Researcher: The target is a Zn-dependent protease from Anaeromyxobacter, possibly just one domain of it, with this sequence: MAAPSHVLLIGLGNVGPKTLAEAAQALRDVYGLASKAGPSLDRPQYAFNKDRGQYHAPAIVRRLAALRAGAGGVPVLGVVDVDLFLPDAAYVLGDADRDAGAAVYSVSRLGAADPALARRRIQVEAVHGVGHLLGLSHCLDFRCAMFLSRDAADSDRKGPGLCASCRTSLARP

The starting design is a 64-residue minibinder: MKDYSFLESYSIEELKEAIELLKEKLKKSIKKAEKYGASEEEEQYINDLKEGIKEAKRVLKEKQ

A model of the two together, with the target as the first chain:
């Protein structure tokens, strides 16, 4: 299976160009993937759950997967400014569907007073989401971007880079 | 086959931290599975956590 030529990077809601640029930089640094800007989309109100006050991540991923078909089948990464959930969790930072080729993550819980920390959080989550689309599973090395992070504190223990084992997994057909 | 060789690169302090982090992840994952059920992927993750904790304890003992 051929490696993708680029990632389609899509902001949903009020996601500024700086955030998208920081995500794109990490995808280039870690995966060697160029990013192309997709359409800027509105907040995904179709995914909103009134009782939770949150947005259903799989619904957003499904919509992004539909855009993938029109974009030549490259991986799609969405970045949202709203809080996400899965039915089995109080919230999630992101969600990915490898078969559909789309992932999403939220920056709503990634803010920090230290801009360098906020940037690192944005970058870690971008690498994590695309890592799933490239076939990586969660890693138990807490220094690796593929370590499962359930909140920003978990994300702070890792950088956007991959451990040697995850890098080796990417190299296998 | 899971590769736990990264644990050999951890210091004693990092191994102690890893054990506590993995135990916390395991406890939360089991509680979530009991409440909501677990997919095959989630069951595999729970098993990986159990194995990872066991391996981290082994490596820690060897370094002490």
């Amino acid at each position: 299976m051929a490696a993708p030529s680029h990632v389609l990077l899509i902001g949903l809601g009020n996601v500024g160009p700086k955030t998208l640029a920081e995500a794109a930089q990490a995808l280039r640094d870690v995966y060697g993937l160029a990013s192309k800007a997709g359409p800027s989309l509105d907040r995904p109100q179709y995914a909103f759950n009134k009782d939770r006050g949150q947005y259903h991540a799989p619904a957003i991923v499904r919509r992004l997967a539909a855009l993938r078909a029109g974009a030549g089948g490259v991986p799609v990464l969405g970045v949202v400014d709203v809080d996400l959930f899965l039915p089995d969790a109080a919230y999630v930072l992101g969600d990915a569907d490898r078969d559909a080729g789309a992932a999403v993550y939220s920056v709503s819980r990634l803010g920090a007073a230290d801009p360098a920390l906020a940037r690192r959080r944005i970058q870690v989550e971008a690498v994590h989401g695309v890592g799933h689309l490239l076939g990586l599973s969660h890693c138990l090395d807490f220094r690796c971007a593929m370590f499962l992070s359930r909140d920003a504190a978990d994300s702070d223990r890792k950088g956007p880079g991959l451990c040697a084992s995850c890098r080796t997994s990417l190299a296998r057909p | 086959m899971k590769d736990y060789s990264f644990l050999e690169s951890y210091s004693i302090e990092e191994l102690k931290e890893a054990i506590e982090l993995l135990k916390e992840k395991l406890k939360k994952s089991i509680k979530k599975a009991e409440k909501y059920g677990a997919s095959e992927e989630e069951e595999q993750y729970i098993n990986d956590l159990k194995e990872g904790i066991k391996e981290a304890k082994r490596v820690l003992k060897e370094k002490q």

How does it sit on the target?

Modeller: Every structure and outcome here comes from prediction, and none from a binding measurement. The binder has three helices and lies mostly against target loops. Binder F6, in helix 1, rests on target L140 and D141, while binder S9 hydrogen bonds to target R143. Binder Y10, in the following loop, lies along target D141, F142 and R143.

In the binder's helix 2, A18 and L21 meet target F142, and E14, E17, K25 and K32 form salt bridges with target R143, R157, D154 and D88, respectively. Binder Y36 also touches target D88, and Y45, in helix 3, leans on target L148. This design is our first template, and any step that improves on the template replaces it.

Researcher: The first step makes two mutations in the binder, Y10I and S29Y. Is the pair harmful or helpful?

Modeller: Very harmful, the prediction says, so the template stays. Binder Y10 hydrogen bonds to target D141 and the backbone of F142, and isoleucine has neither its hydroxyl nor its flat ring. Binder S29, in helix 2, only grazes target R150, and tyrosine adds much bulk there. The variant cannot be placed reliably on the target, and the blame cannot be divided between the mutations.

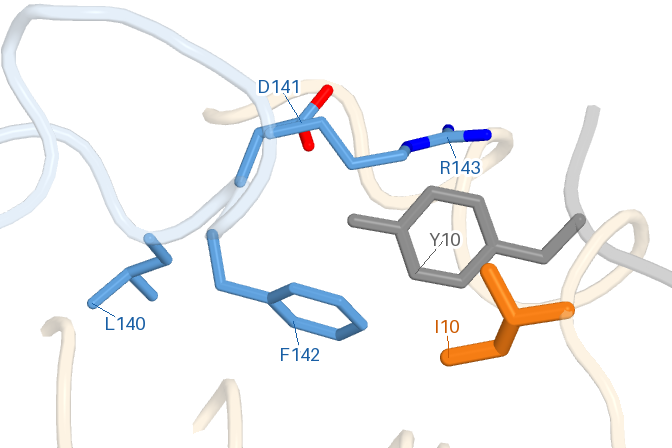
Binder mutation Y10I beside target L140, D141, F142 and R143, with the old side chain in gray, the new one in orange and target residues in blue. Here and below, any dashes link polar atoms that lie close in one sampled model; the text goes by what most predictions agree on, which may be fewer bonds.

Researcher: Verdict on S29D alone?

Modeller: Detrimental, by prediction, and it is dropped. An aspartate near target R150 might seem to offer a salt bridge where serine makes only a glancing contact, but the variant has no dependable binding position. Aspartate is a poor helix former, which may contribute, though the contacts leave the cause open.

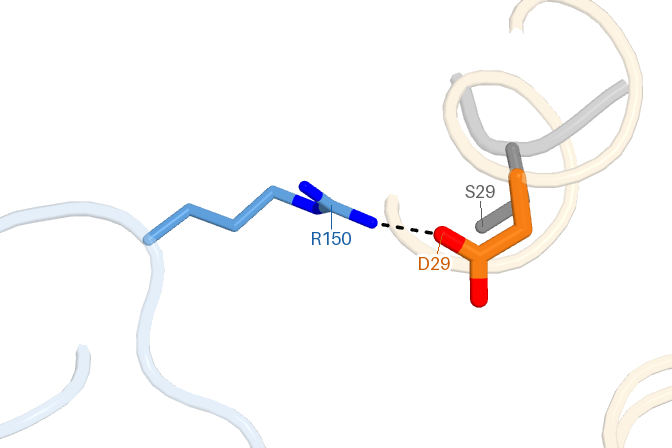
Binder mutation S29D near target R150.

Researcher: True or false: E14Q makes the binder a weaker binder of the target.

Modeller: False, it is predicted to bind more strongly. Binder E14, in helix 2, gives up its salt bridge with target R143, and the neutral glutamine settles against target F142. Elsewhere, binder E17 adds side-chain packing with target R157, and binder K25 reaches target L148. My inference is that closer packing outweighs the lost charge pair. E14Q joins the template.

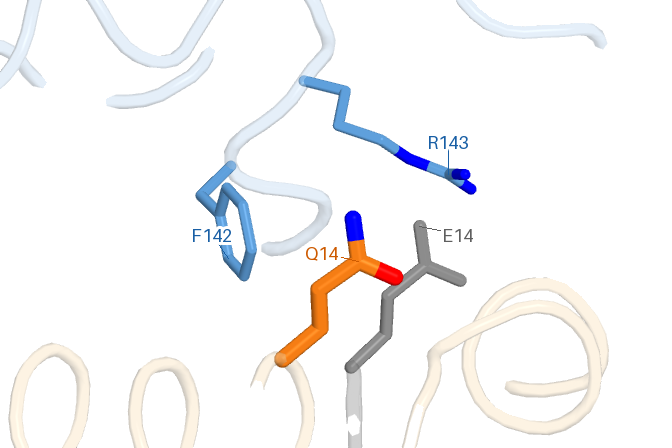
Binder mutation E14Q with target F142 and R143.

Researcher: If you tried F6L and A18S together, what outcome for binding would you anticipate?

Modeller: A large predicted decline, so neither is kept. The binder's F6 ring covers target L140 and D141, and its A18 methyl sits against target F142. Leucine removes the ring, while serine puts a polar hydroxyl beside a hydrophobic surface. No trustworthy arrangement emerges, and this step alone cannot say which mutation is responsible.

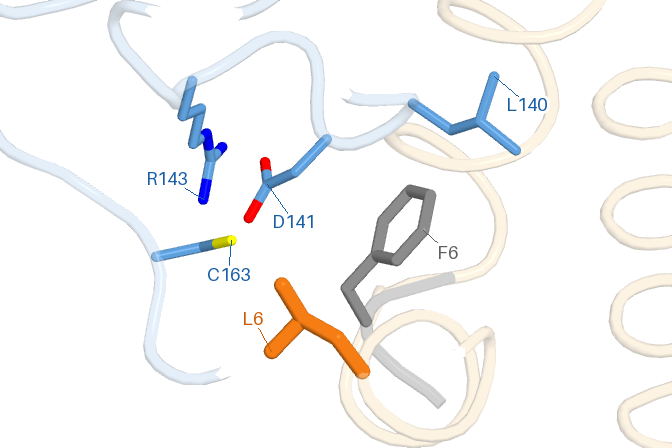
Binder mutation F6L with target L140, D141, R143 and C163.

Researcher: If L21Y went into the binder, would the complex be more or less stable?

Modeller: Far less stable, as modelled, and the template is unchanged. Binder L21, in helix 2, nestles among target F142, F147 and R157. Tyrosine is longer, more rigid and polar at its tip, so it may not fit that space. The prediction cannot settle on a position for this variant.

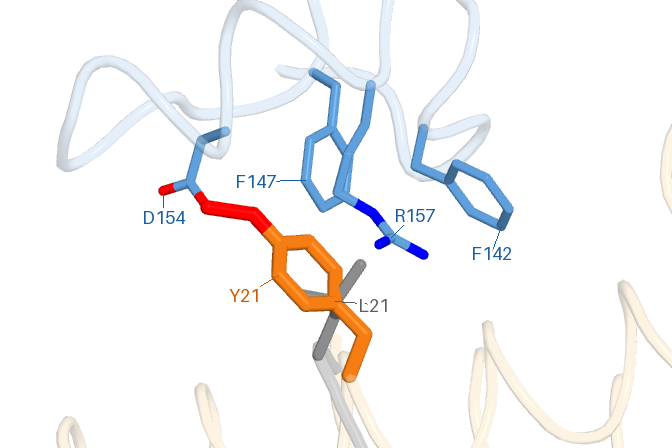
Binder mutation L21Y among target F142, F147, D154 and R157.

Researcher: If we swap in L21T instead, does the binder hold onto the target any differently?

Modeller: Yes, it is predicted to lose much of its hold, and we keep leucine. Again the placement is uncertain. Threonine is shorter, partly polar and less suited to a helix, so it probably cannot cover the two target phenylalanines. With both a larger and a smaller residue faring badly, the site seems to need leucine's size and nonpolar character.

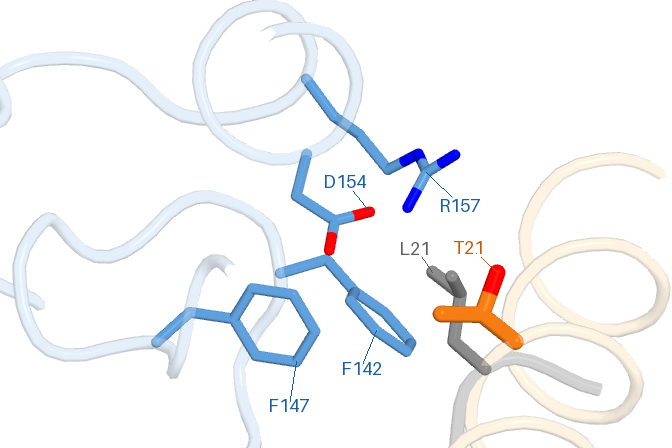
Binder mutation L21T among target F142, F147, D154 and R157.

Researcher: Is E17D harmful or helpful?

Modeller: Very harmful, apparently, in the computed complex, so it is discarded. Binder E17, in helix 2, lies along target R157 and forms a salt bridge with it. Aspartate has the same charge but is one carbon shorter, and it makes no lasting contact with the target. The hydrogen bond from binder S9 to target R143 also disappears. Reach seems to matter here as well as charge.

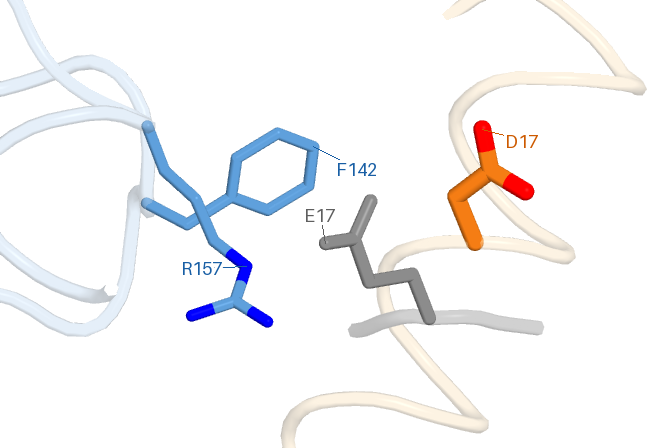
Binder mutation E17D with target F142 and R157.

Researcher: Verdict on F6L by itself?

Modeller: Strongly detrimental in the prediction, and the template stands. With leucine replacing the ring over target L140 and D141, the binder has no convincing position. F6L is thus enough to cause a decline like that of the earlier pair, which leaves the effect of A18S unknown.

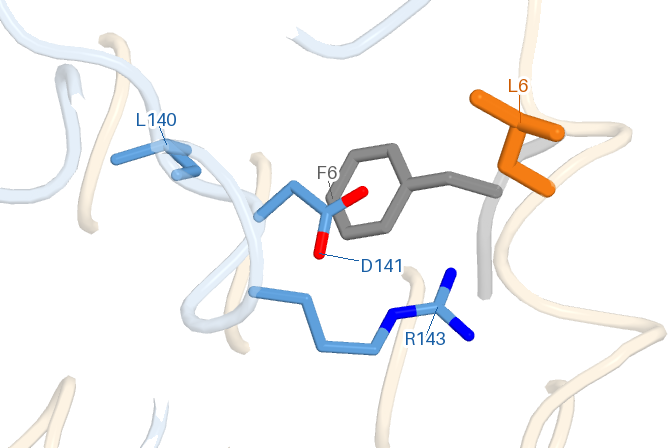
Binder mutation F6L, with the variant laid onto the earlier design's pose, beside target L140, D141 and R143.

Researcher: True or false: F6A weakens binding.

Modeller: True, it is expected to become much weaker, so F6 remains. Alanine leaves only a methyl to face target L140 and D141, and this variant cannot be positioned reliably either. Since leucine also falls short, the broad aromatic face probably supplies something that a smaller hydrophobic group cannot.

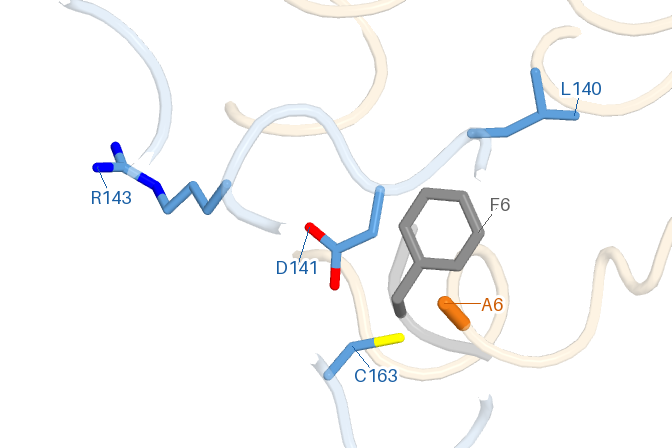
Binder mutation F6A with target L140, D141, R143 and C163.

Researcher: What would you anticipate from G52F?

Modeller: A steep decline in predicted binding, and it is not carried forward. Binder G52, in helix 3, just brushes target L140. A phenylalanine might be imagined to extend that contact, yet the model finds no dependable complex. The ring may crowd target L140 or the binder's own helices.

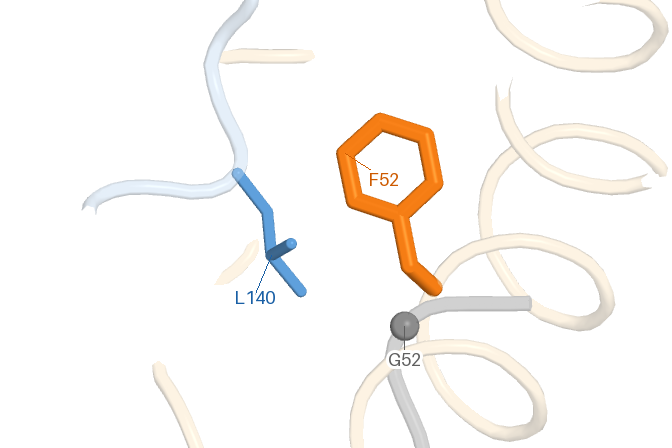
Binder mutation G52F near target L140.

Researcher: With L22Y and K27E together, would the complex be more or less stable?

Modeller: More stable, by prediction, and both enter the template. They lie in helix 2. Binder L22 rests against target L140, and tyrosine keeps that contact while adding a hydrogen bond to the L140 backbone. Binder Y4, in a loop, now touches L140 too. Binder position 27 has no persistent target contact as either lysine or glutamate. The new hydrogen bond is a plausible explanation, but neither mutation appears alone, so the credit belongs to the pair.

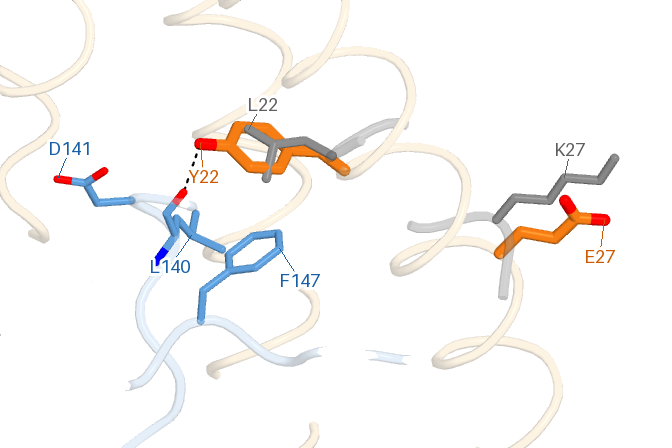
Binder mutations L22Y and K27E, with target L140, D141 and F147.

Researcher: If we swap in Y10H, does the binder hold on any differently?

Modeller: Yes, its modelled hold is far weaker, and the template keeps tyrosine. Binder Y10 hydrogen bonds to target D141 and the F142 backbone, and lies against F142 and R143. The shorter histidine trades these for a hydrogen bond to R143. Binder E17 picks up contact with target F142, but binder K32 comes near target R150, a like charge. A polar ring alone seems unable to stand in for tyrosine.

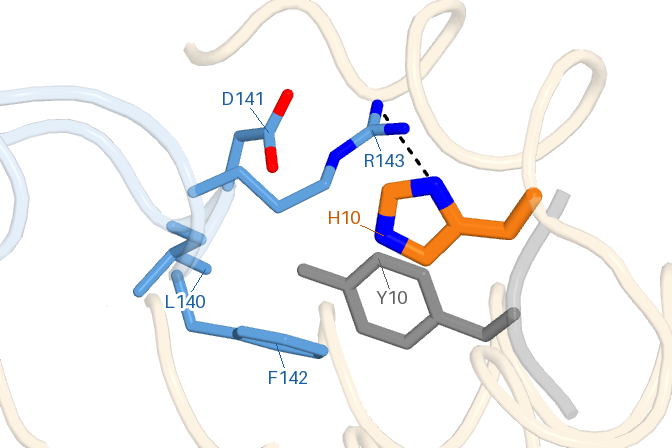
Binder mutation Y10H with target L140, D141, F142 and R143.

Researcher: And is Y10F harmful or helpful?

Modeller: Very harmful, according to the model, so it is left out too. Phenylalanine still lies against target F142 and R143, but the hydrogen bonds to D141 and the F142 backbone are gone, and the binder shifts on the target. Only the hydroxyl is removed, which suggests that it helps fix the binder's position.

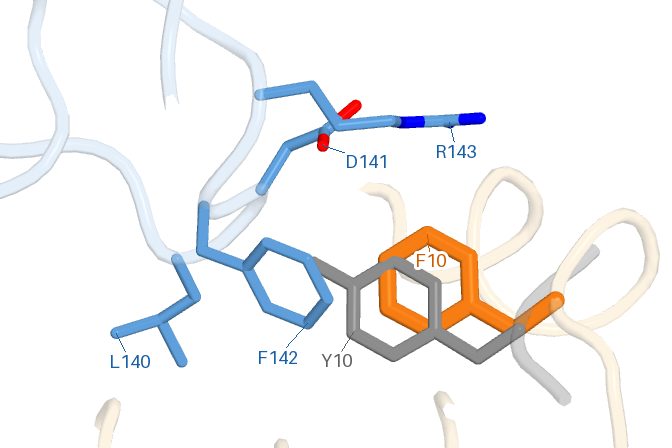
Binder mutation Y10F with target L140, D141, F142 and R143.

Researcher: Verdict on Y45F?

Modeller: Neutral, as predicted, so the template retains Y45. This helix 3 residue of the binder leans on target H138 and L148, and phenylalanine does the same. Unlike binder Y10, it has no hydrogen bond with the target to lose, so the ring appears sufficient.

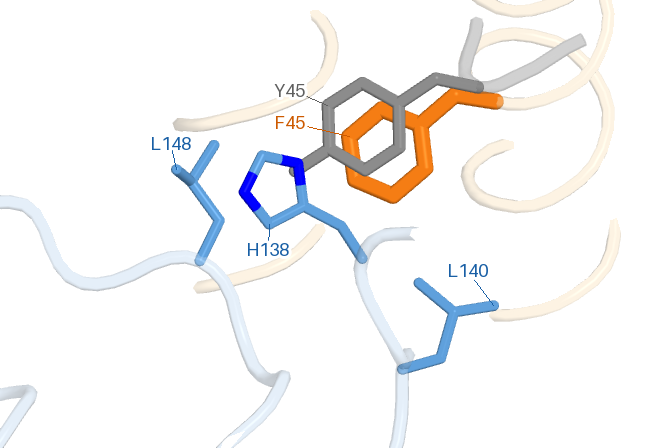
Binder mutation Y45F with target H138, L140 and L148.

Researcher: True or false: K25L makes the binder weaker.

Modeller: False, the predicted binding is stronger. In the template, binder K25 in helix 2 runs along target F147 and L148 and hydrogen bonds to the L148 backbone. Leucine gives up the L148 contacts, keeps F147 and adds packing against target R150. A nonpolar side chain plausibly suits the phenylalanine ring better, and removing a positive charge near the arginine may also help. K25L goes into the template.

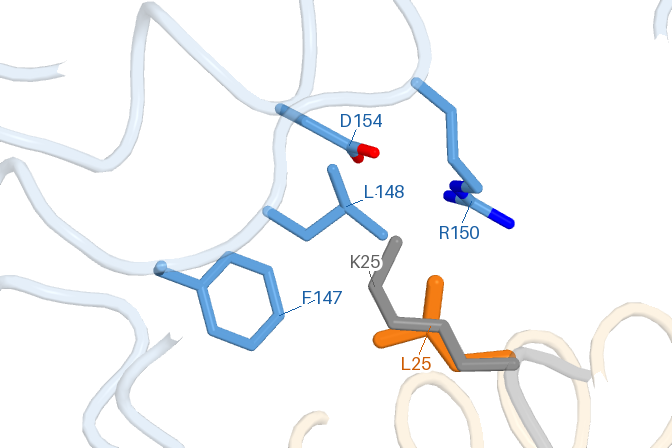
Binder mutation K25L with target F147, L148, R150 and D154.

Researcher: If you tried N47K, what would you anticipate?

Modeller: Essentially no change in computed binding, and it is not adopted. Binder position 47, in helix 3, makes no consistent target contact with either side chain, so the added charge presumably has little to act on.

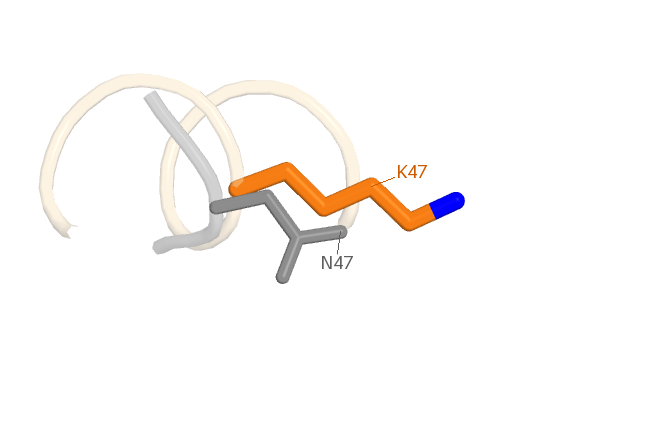
Binder mutation N47K, with no target residue close enough to be drawn.

Researcher: If L49M went in, would the complex be more or less stable?

Modeller: Much less stable in the prediction, so L49 stays. This helix 3 residue of the binder sits against target L140, which methionine only skims. Binder Y10 gains contact with target D141, but binder Y22 loses its packing with target L140, binder Y45 leaves target H138, and the salt bridge between binder E41 and target R98 breaks. The branched leucine may support its neighbours in a way the flexible methionine cannot.

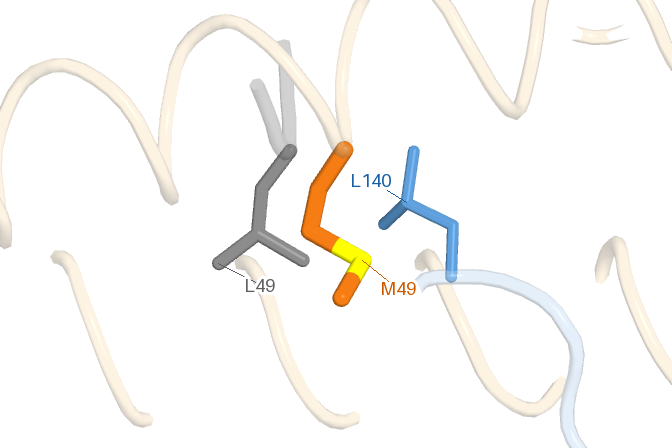
Binder mutation L49M beside target L140.

Researcher: Which design comes out best overall?

Modeller: The template carrying E14Q, L22Y, K25L and K27E. It is predicted to be far better than the start, and its interface is modelled with confidence. Its sequence is: MKDYSFLESYSIEQLKEAIELYKELLEKSIKKAEKYGASEEEEQYINDLKEGIKEAKRVLKEKQ

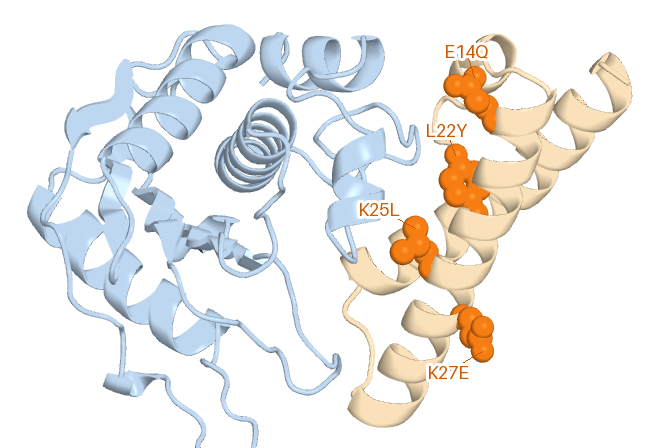
The whole final complex, with the target in pale blue, the binder in pale orange and the side chains that differ from the start as orange spheres.

Researcher: So what does this target want from a binder?

Modeller: The predictions favor close, well-fitted cover of the target loop from L140 to R143, and of nearby F147. Around target L140, they favor an aromatic ring at binder position 6 and leucine at 49. Tyrosine at 22 adds a backbone hydrogen bond there, although its predicted benefit is shared with K27E. Binder position 10 calls for tyrosine, hydroxyl included. Against target F142 and F147, the preference is for glutamine over glutamate at binder position 14, leucine at 21 and leucine over lysine at 25. Binder position 17 needs glutamate's reach to pair with target R157.

The final model also has salt bridges from binder E24, K32 and E41 to target R150, D88 and R98, respectively, though no step mutates those positions. Binder position 45 accepts tyrosine or phenylalanine, and 47 tolerates lysine.

The predictions argue against shrinking binder F6 or E17, resizing L21, removing the Y10 hydroxyl, putting methionine at 49, adding a bulky ring at 52 or placing aspartate at 29. Even a conservative mutation can be costly where shape, reach or a hydrogen bond appears to hold the binder in place.